Substitutions in a minibinder against a bacterial DUF4375 domain-containing protein

The surface that the binder covered on this bacterial DUF4375 domain-containing protein was built largely of loops, with aspartates and glutamates spread around a patch of aromatic and aliphatic side chains. The 67-residue minibinder laid two helices across it.

Target sequence: MDVLNLAELLLSPDEKNELHNSMELLEQSDHSAFYEKNQSIIQSILFLETLEEFLDFSKENELDAECFCAAFLCAHGYGIQIGGYEDDLTHTLTEFFHTQGIKYPEISEIVHREKIYTDCSDYDNFKKSMTAINQVLDSHGMRLIVLEDYIYCDCEYTVLRVDKTLAENVLSTWSSDNFEIYL

Starting binder sequence: PLEELRPRLEMLERRLERLKQSPERFLARQARRGRNDDERPARYFRRHRSMSDFVRDRIDRLREELA

Modelled complex:
């Protein structure tokens, strides 16, 4: 299982068609058409603002397909991206769970009792917090999957909310060159 | 507007600092995985150099705008 396979399982038929069309443009090196279609996703991945910047990037680099798929999933409401050096994730996580219909008091307590932060050199705080949240979500048939990459920034986490059964399959079959999984 | 450029510059400067720290964490992860994939480290360092150069160039341009 990699991020491309995961996107095939999560996306609606219309969203899959949109993803496949974008992947085709990328494979054809039609960078202008790809950027026009996916501007906000590309801006979030590469931290750039213009077509000219994307064309300059594309002269020496290829956009990673799994990285694009992870951002595409987040853009369509299946998850969020979190930076590797965030010192307080309370607002970000509260807003994410609200968008997912997750309004359980135990989740709110975890998110607000202690600051949740990321530190690329020390995973203990973030890992403990995501594990505690997953223990609550388990009884509701849900799970967070946490993916980590180093492709275009120092460290990036992608958090996806999925059904528990899918999460078990993903965790047991995960095989990606660019993304590590740890929940 | 100039008032938007300074927050943008500060964000890019923080990103560059995180990029400087990234290789240590990547190497620790590679040591944990074992060393059976010779192309993954080369791909990472090529991308890291390219992104660092790209961010530095954008920082330089914003500093000129603010000067």
């Amino acid at each position: 299982m990699d991020v491309l396979n995961l996107a095939e399982l999560l996306l609606s038929p219309d969203e899959k068609n949109e993803l496949h069309n974008s992947m085709e443009l990328l494979e054809q090196s039609d960078h202008s058409a790809f950027y026009e279609k996916n501007q906000s996703i590309i801006q979030s991945i590469l931290f750039l603002e213009t077509l000219e910047e994307f064309l300059d990037f594309s002269k020496e680099n290829e956009l990673d397909a799994e990285c694009f798929c992870a951002a595409f999933l987040c853009a369509h409401g299946y998850g969020i991206q979190i930076g590797g050096y965030e010192d307080d994730l309370t607002h970000t996580l509260t807003e994410f769970f609200h968008t997912q219909g997750i309004k359980y008091p135990e989740i709110s307590e975890i998110v607000h009792r202690e600051k949740i932060y990321t530190d690329c050199s020390d995973y203990d705080n973030f890992k403990k917090s995501m594990t505690a949240i997953n223990q609550v979500l388990d009884s509701h048939g849900m799970r967070l999957i946490v993916l980590e990459d180093y492709i275009y920034c120092d460290c990036e986490y992608t958090v996806l909310r999925v059904d528990k059964t899918l999460a078990e399959n993903v965790l047991s079959t995960w095989s990606s060159d660019n993304f590590e999984i740890y929940l | 507007p100039l008032e938007e450029l300074r927050p943008r510059l500060e964000m890019l400067e923080r990103r560059l600092e995180r990029l400087k720290q990234s290789p240590e964490r990547f190497l620790a992860r590679q040591a944990r995985r074992g060393r059976n994939d010779d192309e993954r480290p080369a791909r990472y360092f090529r991308r890291h150099r390219s992104m660092s150069d790209f961010v530095r160039d954008r920082i330089d341009r914003l500093r000129e705008e603010l000067a």

All structures and binding changes were computed, not measured, with outcomes reflecting how a structure prediction model scored each interface. Every substitution was made in the binder.

The first mutant combined Arg18→Ala and Arg43→Gln. Arg18 lay against the target's Tyr85, while Arg43 only grazed its Asp177 and Asn178. Predicted affinity hardly moved, and the starting design remained the current lead. Alanine still reached Tyr85 and glutamine made no lasting contact, suggesting that neither arginine contributed much.

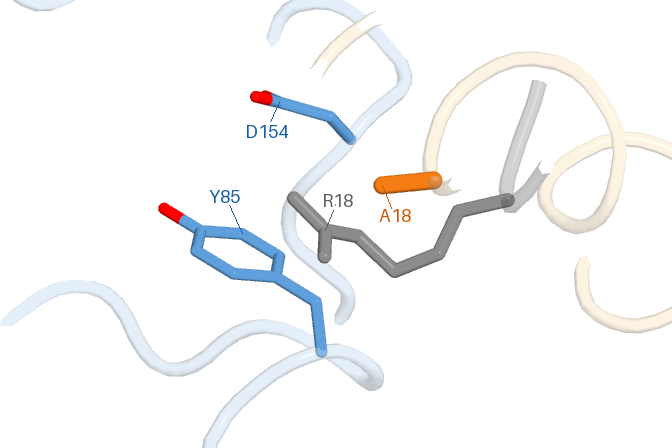
Arg18→Ala near Tyr85 and Asp154, with the old side chain in gray, the new one in orange and target residues in blue. In every panel, a dashed line is a polar contact in that particular model; the text goes by what most predictions agree on, which may be fewer bonds.

Arg8→Ile and Arg15→Lys changed the first helix, where Arg8 formed a salt bridge with target Glu49 and Arg15 rested on target Phe47. The score was essentially unchanged, and neither was kept. Lys15 stayed on Phe47, Ile8 merely brushed Glu49, and binder Arg40 gained a hydrogen bond to the target backbone at Ser176. The Glu49 bridge appeared dispensable here.

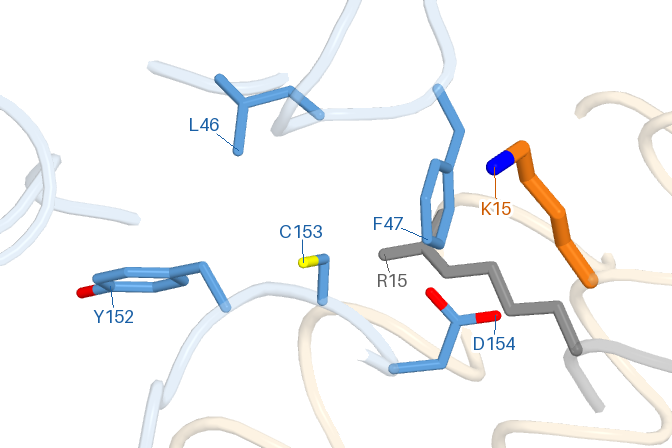
Arg15→Lys beside target Phe47, Tyr152 and Asp154.

Next came Ser22→His and Arg40→His. Ser22 sat at the edge of target Cys153 and Asp154, and Arg40 touched target Asp177 and paired with Glu180. Predicted affinity decreased sharply, and the pair was dropped. The binder could not be placed reliably, so crowding at position 22 and a lost charge pair at 40 were only possibilities.

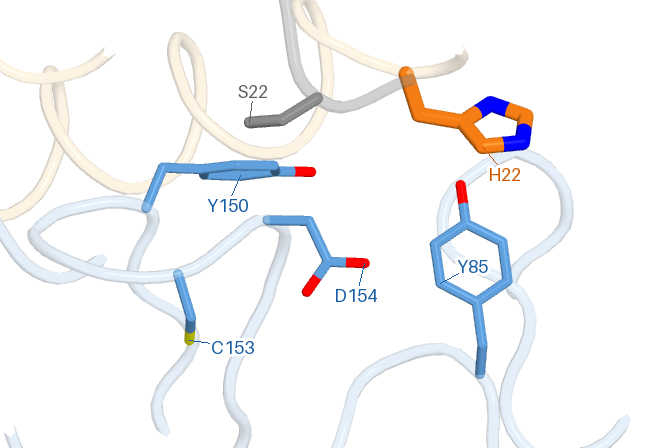
Ser22→His laid onto the earlier pose, near target Tyr85, Cys153 and Asp154.

Arg18→Asn revisited the contact with target Tyr85, while Met51→Trp enlarged a second-helix residue lying against target Phe57 and Tyr152. The combination was computed to be neutral and was not retained. Asn18 kept its contact. Tryptophan added target Leu46 and a hydrogen bond to the Tyr152 backbone, perhaps offset by binder Phe54 leaving target Glu53.

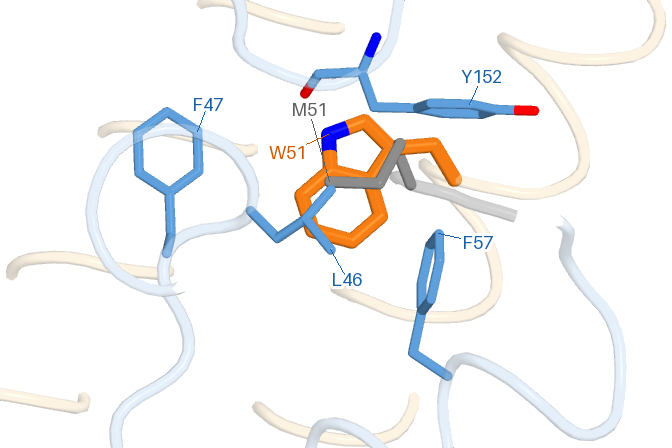
Met51→Trp among target Leu46, Phe47, Phe57 and Tyr152.

Arg8→Lys and Arg33→Lys altered the partners of target Glu49 and Glu180, respectively. This mutant was expected to be a stronger binder and became the current lead. Both salt bridges survived. Elsewhere, binder Arg32 reached target Tyr123, and Arg35 in the binder's loop engaged target Asp149 and the Asp177 backbone, although binder Arg29 and Met51 lost some packing. The benefit may have come from this rearrangement, which could not be assigned to either lysine.

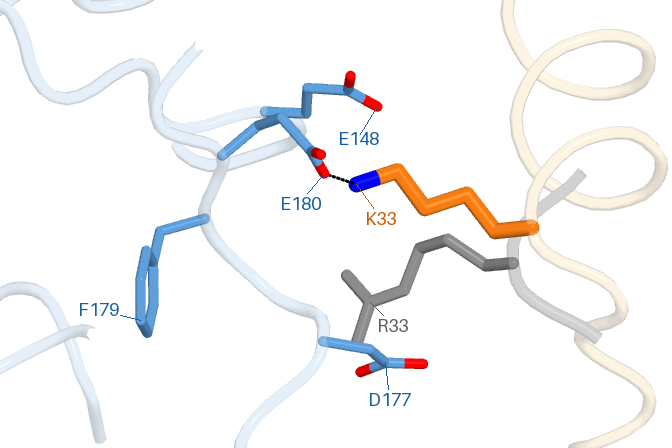
Arg33→Lys near target Glu148, Asp177 and Glu180, with the old binder laid onto the new pose.

Leu19→Ala was paired with Arg29→Leu. In the current lead, Leu19 leaned on target Asp154, and Arg29 bridged the target's Glu148, Asp149 and Glu156. The substitutions were predicted to impair binding and were discarded. Ala19 touched target Cys153, Leu29 turned to target Tyr123, and binder Arg35 lost its Asp149 bridge. Taking a positive charge from this acidic cluster was a plausible cost, though the shorter side chain at 19 may also have mattered.

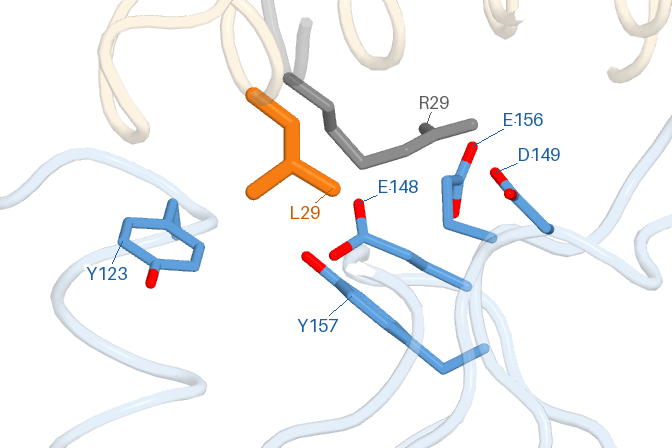
Arg29→Leu with target Tyr123, Glu148, Asp149 and Glu156.

Met11→Leu and His48→Pro replaced two residues with no persistent target contact. The result was far inferior by the score and was set aside. No dependable pose emerged. Proline lacks the amide hydrogen that a helix needs, so disruption of the second helix was the likeliest explanation.

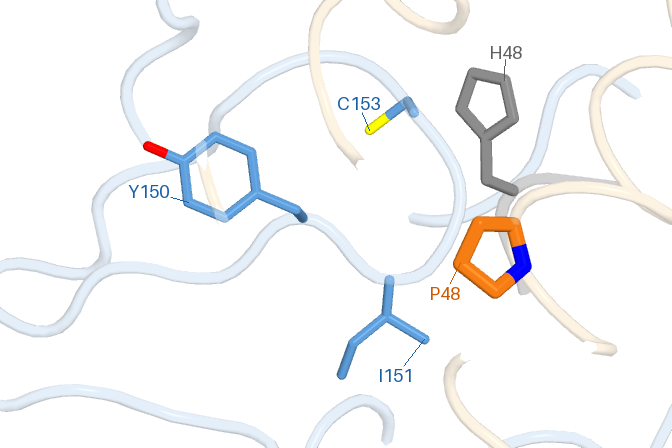
His48→Pro with target Tyr150, Ile151 and Cys153.

Arg18→Glu and Leu19→Ala changed neighbors that contacted target Tyr85 and Asp154, respectively. Predicted affinity decreased, so the current lead stood. The binder shifted, Glu18 left the interface, Ala19 kept only glancing contacts, and the loop's Arg35 lost bonds. Glutamate may have been repelled by the acidic surface, but Leu19→Ala had now appeared in two unfavorable mutants and was equally suspect.

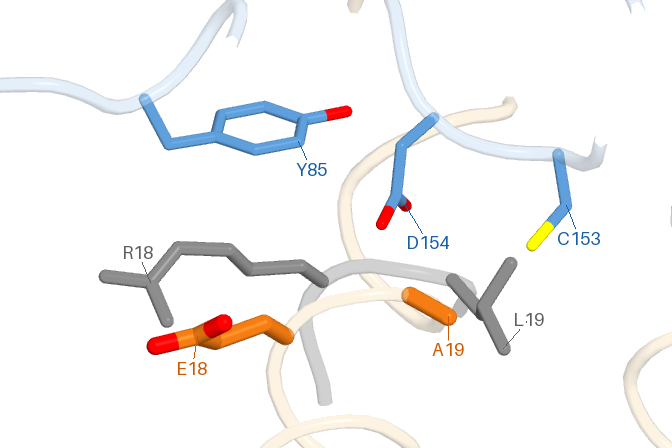
Arg18→Glu and Leu19→Ala beside target Tyr85, Cys153 and Asp154.

Arg15→Tyr came with Arg35→Lys. Arg15 lay on target Phe47 and paired with Asp154, while Arg35 held target Asp149 and Asp177. This was computed to be unfavorable, and neither was carried forward. Tyrosine still touched both of its partners, without the salt bridge, whereas Lys35 disengaged and binder Arg40 lost its hydrogen bond to target Asn178. Lysine probably could not reproduce the guanidinium's network, although the tyrosine's share was unknown.

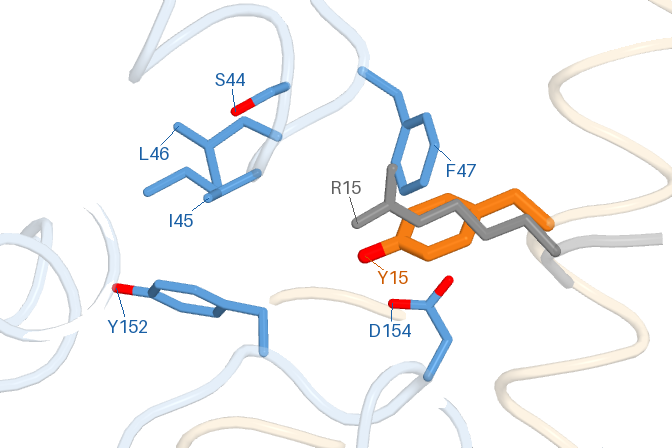
Arg15→Tyr near target Phe47, Tyr152 and Asp154.

Arg47→Tyr and Arg58→Leu both fell in the second helix. Arg47 paired with target Asp64, lay along Cys67 and Tyr152, and bonded to the Asp149 backbone. Arg58 paired with target Glu53, covered Leu48 and bonded to the Phe47 backbone. The mutant was expected to be a much weaker binder and was rejected. In a displaced pose, Tyr47 rested on target Ile151 and Tyr152, and Leu58 scarcely reached Glu53. Packing apparently could not replace the salt bridges and backbone bonds.

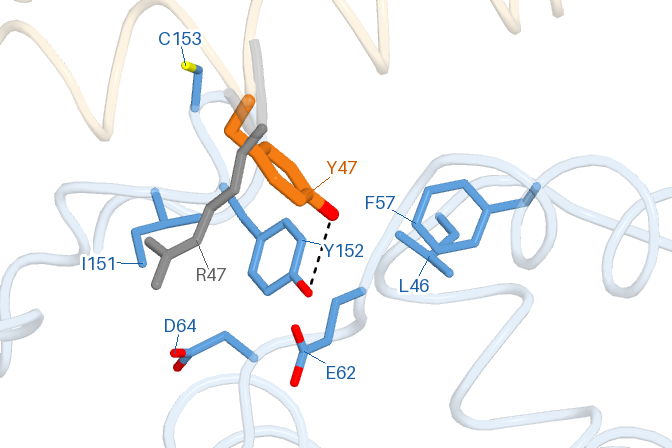
Arg47→Tyr among target Asp64, Ile151 and Tyr152.

Lys8→Arg restored the original partner of target Glu49, and Met51→His replaced a side chain now touching target Leu46 and Tyr152. Predicted binding stayed about level, leaving the current lead in place. Arg8 added a bridge to target Glu53 and a bond to the Phe47 backbone, and His51 bonded to the Leu46 and Tyr152 backbones. Binder Arg35 lost its bridge to target Asp149, which perhaps canceled these gains.

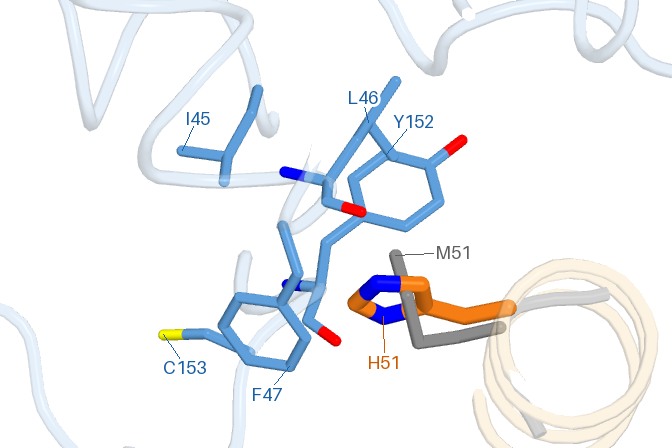
Met51→His beside target Leu46, Phe47 and Tyr152.

Met51→His was then combined with Ser50→Gly, at a serine hydrogen-bonded to target Asn61. Predicted affinity increased, and both entered the current lead. Gly50 only skimmed the target, His51 bonded to the target's Leu46 backbone, and binder Arg47 gained a backbone bond to target Ile151. Removing the serine may have let the helix seat differently, but glycine was never tested alone.

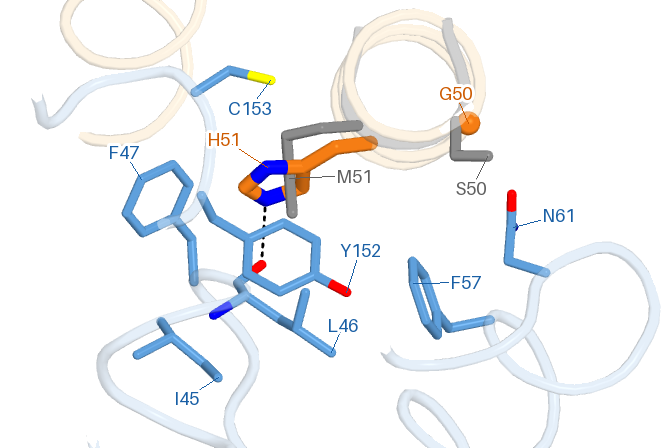
Met51→His and Ser50→Gly with target Leu46, Phe57, Asn61 and Tyr152.

Leu2→Arg changed a residue outside the interface, and Arg15→Phe changed the one spanning target Phe47 and Asp154. The pair was computed to be favorable and was carried forward. Arg2 made no stable contact. Phe15 lay against target Phe47 and Cys153, and binder Met11 and Leu12 closed onto Phe47 as His51 withdrew from it. This hydrophobic cluster plausibly outweighed the lost salt bridge, though an electrostatic contribution from Arg2 could not be excluded.

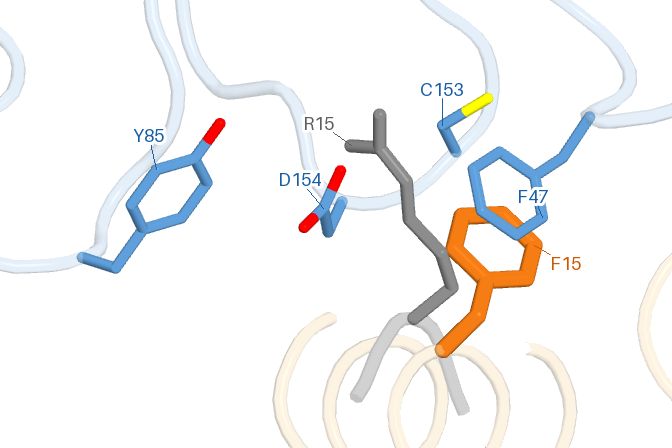
Arg15→Phe near target Phe47, Cys153 and Asp154.

Phe26→Arg accompanied Arg47→Lys. Phe26 lightly touched target Asp149, while Arg47 engaged target Asp64, Cys67, Tyr152 and the Ile151 backbone. They were predicted to impair binding severely and were not adopted. The pose moved, Arg26 met target Tyr150, Lys47 kept only the Asp64 bridge, and binder Arg35 lost its salt bridges. Charge alone seemed insufficient at 47, although Arg26 could also have driven the shift.

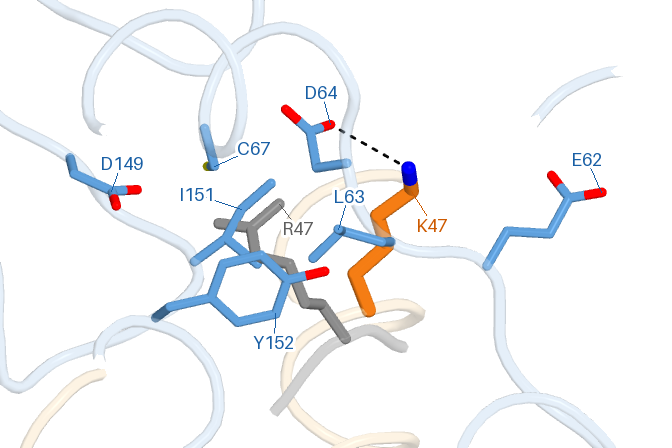
Arg47→Lys among target Asp64, Cys67, Ile151 and Tyr152.

Arg58→Phe and Arg61→His replaced the arginine contacting target Phe47, Leu48 and Glu53 and the one paired with target Asp56. Predicted affinity decreased greatly, and the current lead was retained. The binder moved, with Phe58 touching only Glu53 and His61 disengaged, probably because neither could replace the charge pairs at this end of the helix.

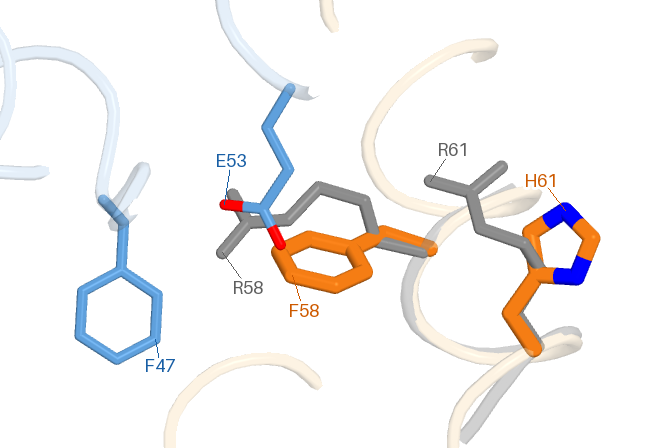
Arg58→Phe and Arg61→His near target Phe47 and Glu53, with the old binder laid onto the new pose.

The best design carried Leu2→Arg, Arg8→Lys, Arg15→Phe, Arg33→Lys, Ser50→Gly and Met51→His. It was far superior to the start by the score, and its interface was predicted with confidence.

Final binder sequence: PREELRPKLEMLERFLERLKQSPERFLARQARKGRNDDERPARYFRRHRGHSDFVRDRIDRLREELA

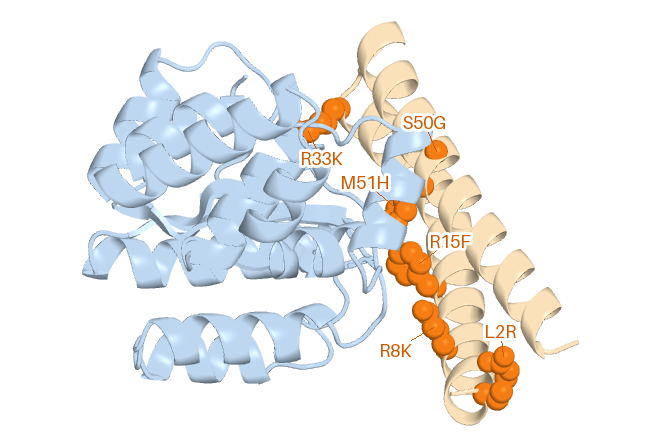
The final complex, with the target in pale blue, the binder in pale orange and the substituted side chains as orange spheres.

Overall, the predictions favored a binder that met the target's carboxylates with positive charges and covered its Phe47 with hydrophobic side chains at binder positions 11, 12 and 15. Arginine appeared most valuable at 29, 35, 40, 47 and 58, where it engaged several target groups at once, often including the backbone, with Arg61 adding a further charge pair. Lysine sufficed at 8 and 33, leucine seemed preferable to alanine at 19, and glycine at 50 with histidine at 51 was favored as a pair. Because substitutions always came in twos, these preferences remained inferences. The predictions argued against replacing the networked arginines, even with lysine at 35 or 47, against an acid at 18 or a histidine at 22, and against proline within the second helix.